Student: How does a small helical binder grip a surface where greasy side chains lie among polar and charged ones? That is the problem at this site on adenylate kinase from the Parcubacteria group.

The target sequence is: MEKPLNIIFLGLSGSGKGTQVQLLADVMRAHNPVHVVSTGDLFRRLQEFTTDVGKRVKRILQEGGLPFDDLATTLWMHEIAFRVHEHEGIIFDGAPRRLDEAKNIDRFLEFLERKEYTKVAYLSVTPEEITKRLLQRGRADDNITAIEGRIDYFQKSVLPVLDYYREQGRLIEISGEQPVEKVHADIVKALGL

The starting design, a 63-residue minibinder, is: SEDEKKRKERIILGRMYLLYVAFMYGQKMTPEQKQDIIKEAEELVELSPESQPMLDMVRKLLA

In silico complex, binder last:
């Protein structure tokens, strides 16, 4: 009896990651139930708490910031503990954001006996293309300074994560500078689905 | 109600705390520290029976 496939799905804001995660989840669900563990959604739920933590998360998100990694770890760990059953797959969407979190996810996956059944997909889009897409989108939090800050964060915090997975031979890199359907087909092919 | 919502929020935060501490520090805990964490988790389940998955995982993490 095979363990379910799990995916760590990496990509910058504006890379099309959300669309691709949903398309991938639909394909994986032909085999078993799949839980998309979206750190963004988990923080959006937490910000509605009336406690000090909830209010601080709300302020951080309203300012376009990122809550710190240990808080993300507590959220995805709780979500998995309460929502994911033995034969159900996991897609991590939005975690890890730093090397320490990547190591914590692997340690938790090892505890769950899932690490060997987990693949890492990175949706690659150049910073220039990301900037173009986000400015064209025109949301309030998509000004040039905010976009540049997110790209700088990626280079300092997320690139070491990619190297960590690449050195283990676990990183599948897919160009996100293609039509949605082609990106999806490449992901499915690369994962052997 | 607001009081019921606040109680549920505190329970969820308590689950998060206990899982996190067991996961991050459990391998470095003394047997007495592990017993204290398990006792706190058991007390949370007495207050909130739906929190049982948290206790089950805390026990496995501290085994």
């Amino acid at each position: 009896m095979e363990k379910p496939l799990n995916i760590i799905f990496l990509g910058l804001s504006g890379s099309g990651k959300g669309t691709q995660v949903q398309l991938l989840a639909d394909v994986m669900r032909a085999h078993n139930p799949v839980h998309v563990v979206s750190t963004g959604d988990l923080f959006r739920r937490l910000q509605e708490f009336t406690t000090d933590v909830g209010k601080r998360v709300k302020r951080i998100l309203q300012e376009g910031g990122l809550p710190f990694d240990d808080l993300a770890t507590t959220l995805w760990m709780h979500e998995i503990a309460f929502r994911v059953h033995e034969h159900e797959g996991i897609i991590f969407d939005g975690a890890p954001r730093r090397l320490d979190e990547a190591k914590n996810i692997d340690r938790f996956l090892e505890f769950l006996e899932r690490k060997e059944y987990t693949k890492v997909a990175y949706l690659s889009v150049t910073p220039e293309e990301i900037t173009k897409r986000l400015l064209q989108r025109g949301r309030a939090d998509d000004n040039i300074t905010a976009i540049e800050g997110r790209i700088d964060y990626f280079q300092k915090s997320v690139l070491p994560v990619l190297d960590y997975y690449r050195e283990q031979g676990r990183l599948i890199e897919i160009s996100g500078e293609q039509p949605v359907e082609k990106v999806h087909a490449d992901i499915v092919k690369a994962l052997g689905l | 109600s607001e009081d019921e919502k606040k109680r549920k929020e505190r329970i969820i935060l308590g689950r998060m705390y206990l899982l996190y501490v067991a996961f991050m520090y459990g391998q470095k805990m003394t047997p007495e520290q592990k017993q204290d964490i398990i006792k706190e988790a058991e007390e949370l389940v007495e207050l909130s029976p739906e929190s049982q998955p948290m206790l089950d995982m805390v026990r496995k993490l501290l085994a």

Tutor: The binder lays its first and third helices across a mostly helical patch, which includes the target's F49, F82, F108 and F111 alongside D70, H78 and R107. Every structure and every effect on binding here is computed, not measured.

Student: The first step is F23L. Does it improve binding to the target?

Tutor: No, a large regression is predicted. The binder's F23, in helix 1, rests against the target's M77, N104, R107 and F108, with a backbone hydrogen bond to R107. With leucine, no reliable binding pose emerges. Presumably the smaller, branched side chain cannot replace the ring's broad surface.

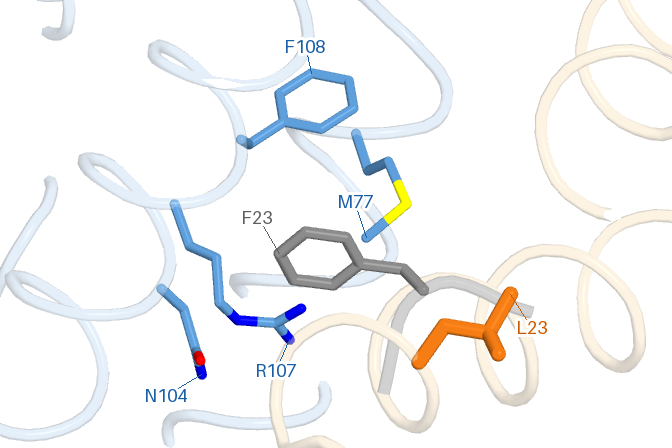
F23L is overlaid on the earlier pose by the target's M77, N104, R107 and F108, with the old side chain gray, the new one orange and target residues blue. In every panel, a dashed line is a polar contact in that particular model; the text goes by what most predictions agree on, which may be fewer bonds.

Student: Does M24H make it a weaker binder?

Tutor: Yes, predicted binding is weaker. M24 lies against the target's N104, whereas histidine only grazes D70, T73, N104 and R107. The binder's Y20 also loses contact with the target's T73. A flexible chain may settle here more easily than a rigid, polar ring.

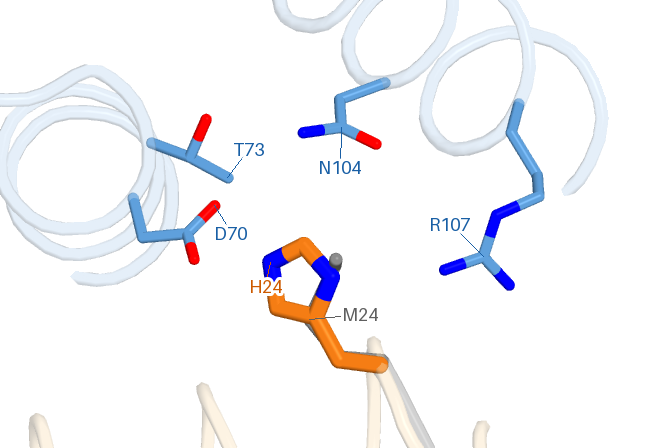
M24H is shown with the target's D70, T73, N104 and R107.

Student: Could L19R boost affinity?

Tutor: No, it is predicted to reduce binding sharply. L19 sits in helix 1 against the target's H78 and A81, and the arginine variant has no dependable pose. Burying a long, charged side chain there is probably costly.

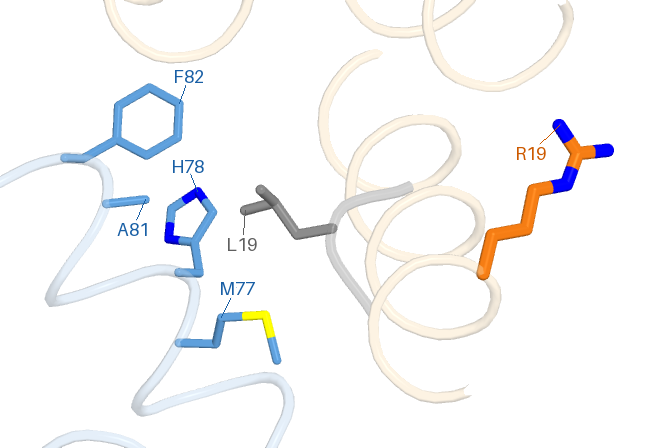
L19R is overlaid on the earlier pose by the target's M77, H78, A81 and F82.

Student: Is F23M/M24K/S51V an improvement?

Tutor: No, a large computed regression, with no convincing pose. It replaces two residues that contact the target's N104, plus the binder's S51, which only brushes the target's F82. Losing the F23 ring again is a suspect, but the three effects cannot be separated.

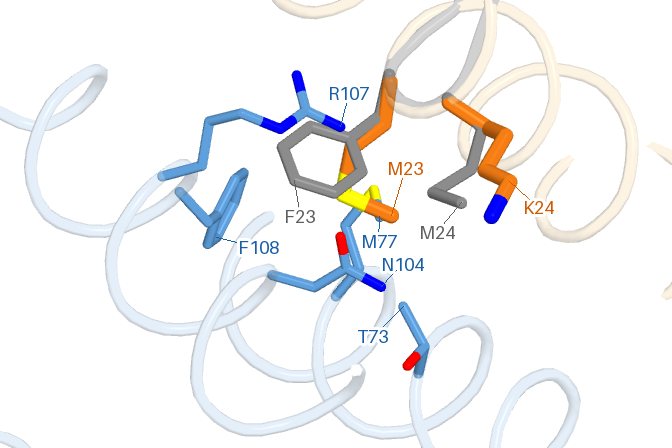
F23M and M24K are overlaid on the earlier pose by the target's T73, M77, N104, R107 and F108.

Student: Does L61M weaken binding?

Tutor: Not weaker; it is predicted to be stronger. In helix 3, leucine contacts the target's F111, while methionine reaches both F111 and F108. Its longer, pliable chain plausibly fits these aromatic rings better. This becomes the working design.

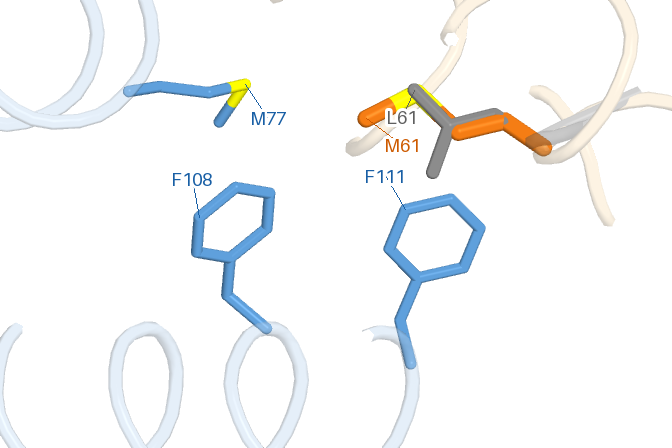
L61M is shown with the target's M77, F108 and F111.

Student: Might E9I raise affinity?

Tutor: No, the modelled affinity drops greatly. The binder's E9 leans on F49 in a target loop and hydrogen-bonds to both the backbone and side chain of T50. Isoleucine's side chain cannot make those bonds, which may be why the variant lacks a trustworthy pose.

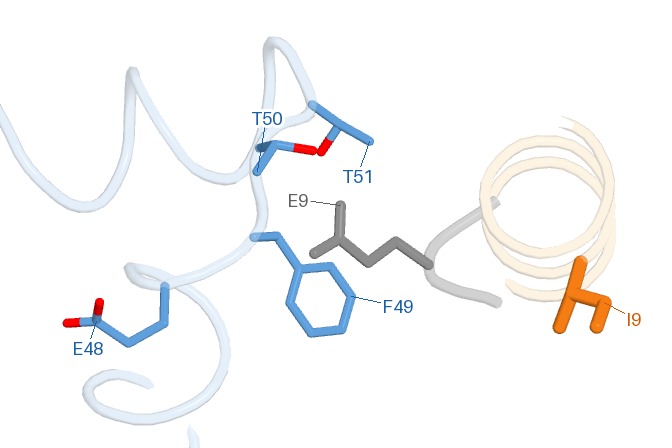
E9I is overlaid on the earlier pose by the target's E48, F49, T50 and T51.

Student: Does K6Y/V21T/Q27P improve on the working design?

Tutor: Yes, a predicted improvement, and all three substitutions are carried forward. K6 hardly reaches the target's T50, but tyrosine settles against T51, and the binder's L13 gains contact with the target's V53. Position 21 makes no lasting contact either way, and P27 newly skims the target's R107. Tyrosine covering the loop is an appealing explanation, but no substitution is isolated.

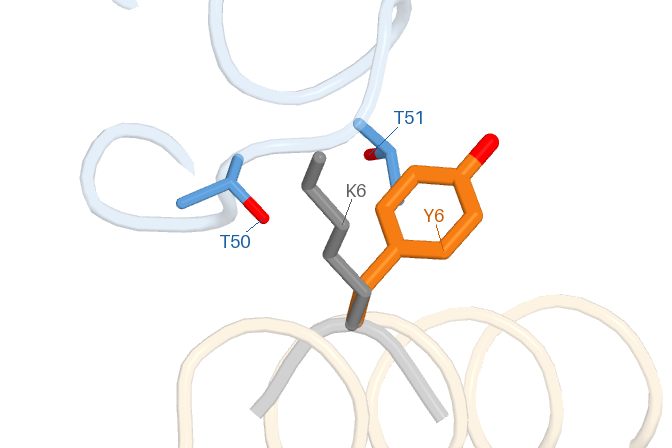
K6Y is shown with the target's T50 and T51.

Student: Is the M24G variant a weaker binder?

Tutor: Yes, far weaker in the prediction, with no reliable pose. Glycine removes the side chain that meets the target's N104 and tends to destabilize helices, and either could contribute.

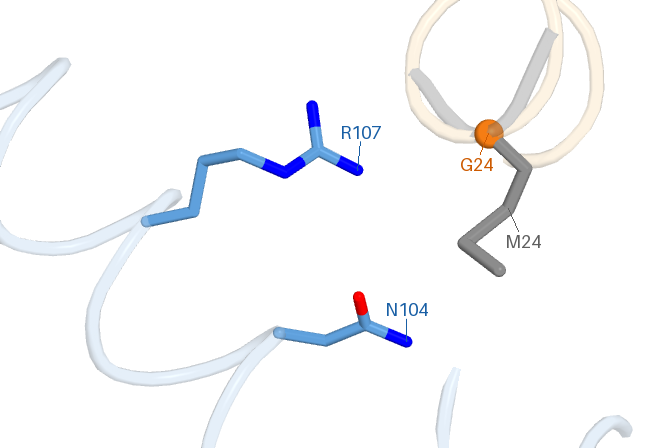
M24G is shown with the target's N104 and R107.

Student: Could R15E/Y20F/S51A strengthen binding?

Tutor: No, a steep fall is expected, and the pose becomes uncertain. The binder's R15 lies against the target's H78 and F82, and its S51 just grazes F82. Its Y20 contacts the target's D70, T73 and T74 and hydrogen-bonds to D70. Phenylalanine lacks the hydroxyl for that bond, but this step alone cannot assign blame.

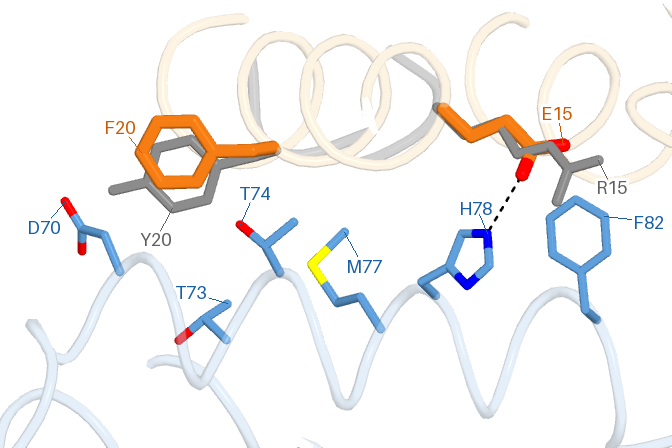
Y20F and R15E are shown with the target's D70, T73, T74, M77, H78 and F82.

Student: Is E50S an improvement?

Tutor: No; predicted binding is neither better nor worse. Glutamate and serine alike only skim the target's F82 from helix 3, so the charge seems to matter little. The working design keeps E50.

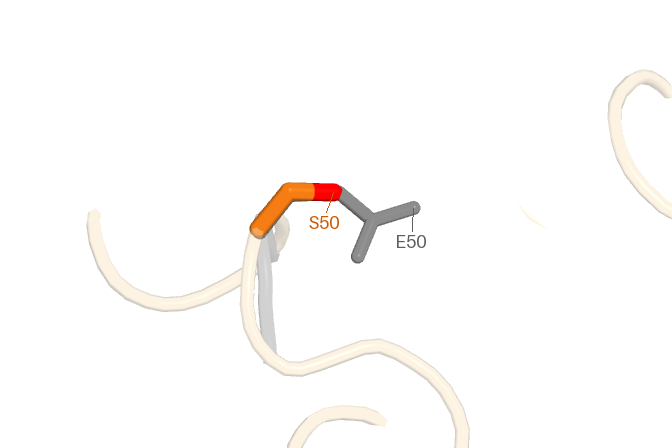
E50S is shown, with no target residue close enough to draw.

Student: Does G14S weaken it?

Tutor: Not weaker, just about equivalent as modelled. Neither residue at this helix 1 position keeps any contact with the target, and G14 stays.

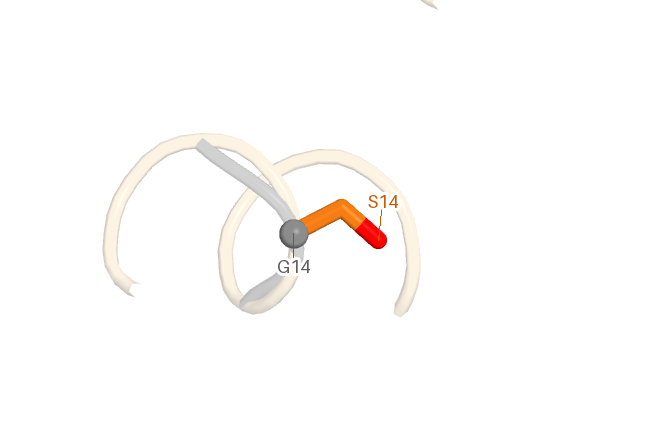
G14S is shown, with no target residue near enough to include.

Student: Could E50D boost affinity?

Tutor: No, binding is expected to stay level. Aspartate keeps the charge on a shorter chain and has the same glancing contact with the target's F82. It is not adopted.

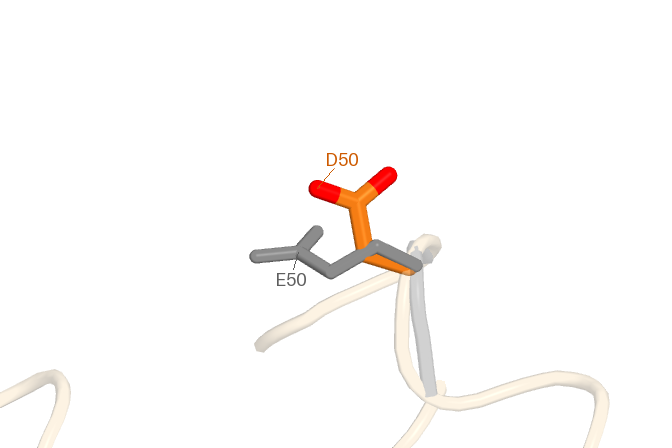
E50D is shown, with no target residue within drawing range.

Student: Does M16N make a better binder?

Tutor: No, a much worse one by prediction. M16 nestles against the target's T74, L75 and H78, and asparagine keeps T74 and H78 but misses L75. The binder's L19 also loses the target's M77, although its R10 gains T51. A short, polar amide probably suits this spot poorly compared with a long, nonpolar chain.

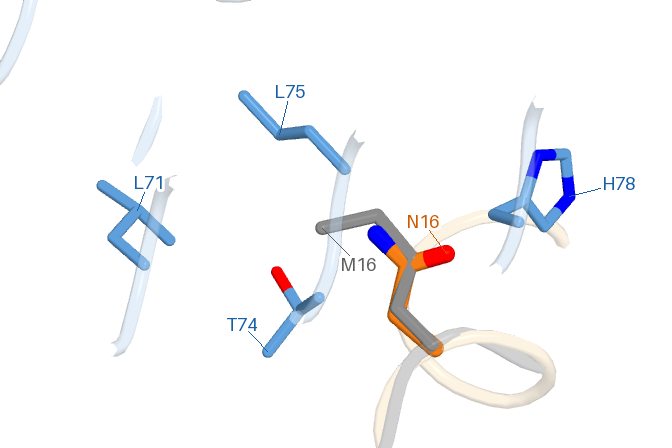
M16N is shown with the target's L71, T74, L75 and H78.

Student: Does I12L cost any affinity?

Tutor: Yes, the computed loss is large. I12 contacts the target's F49, and leucine keeps that contact while adding H78. The binder's L19 again loses the target's M77. Different branching might shift helix 1, but the contacts do not explain so large a drop.

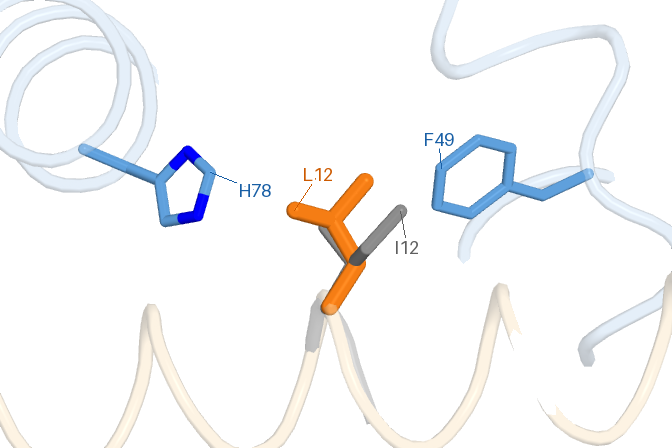
I12L is shown with the target's F49 and H78.

Student: Could R15E by itself boost binding?

Tutor: Yes, it is predicted to, and it is kept. Arginine rests against the target's H78 and F82, while glutamate retains F82 and hydrogen-bonds to H78. A carboxylate is a natural partner for a histidine NH, which may explain the gain. The earlier loss with R15E/Y20F/S51A therefore points toward Y20F, S51A or the combination.

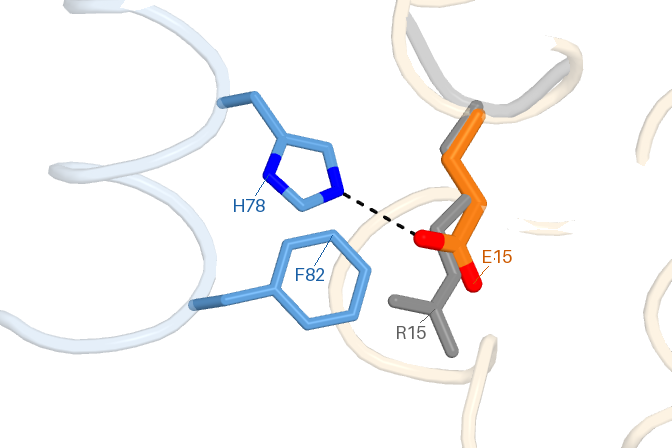
R15E is shown with the target's H78 and F82.

Student: Which design is best overall?

Tutor: The one carrying K6Y/R15E/V21T/Q27P/L61M. It is predicted to bind far better than the starting design, with a confidently modelled interface.

Its sequence is: SEDEKYRKERIILGEMYLLYTAFMYGPKMTPEQKQDIIKEAEELVELSPESQPMLDMVRKMLA

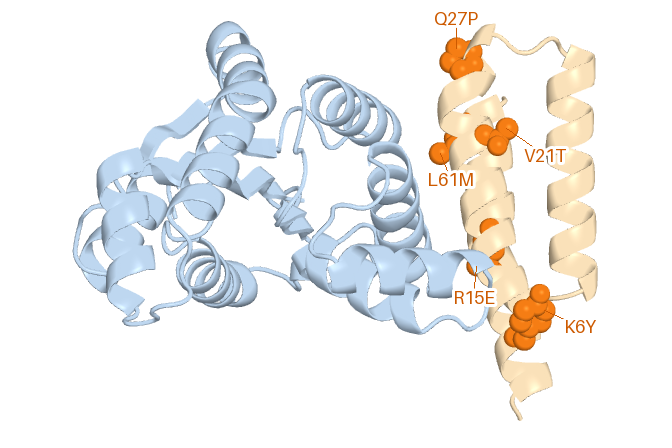
The final complex is shown with the target pale blue, the binder pale orange and the side chains that differ from the start as orange spheres.

Student: So what does this target want from a binder?

Tutor: The predictions favor a nonpolar core along helix 1: isoleucine at 12 against the target's F49, methionine at 16 against L75, leucine at 19 beside H78, an aromatic ring at 23 by M77 and F108, and methionine at 24 against N104. Around it they favor hydrogen-bonding partners, with glutamate at 9 for the target's T50 and glutamate at 15 for H78. Tyrosine at 20 for the target's D70 and tyrosine at 6 for T51 also look useful, though neither is tested alone.

In helix 3, the binder's P53 and M54 cover the target's F82, while its M57 and M61 meet F108 and F111, with methionine preferred over leucine at 61. Binder positions 14 and 50 tolerate the substitutions tried. The predictions argue against shrinking the core side chains, making them polar or charged, or removing the hydrogen bonds at position 9, and they disfavor even the modest swap to leucine at 12.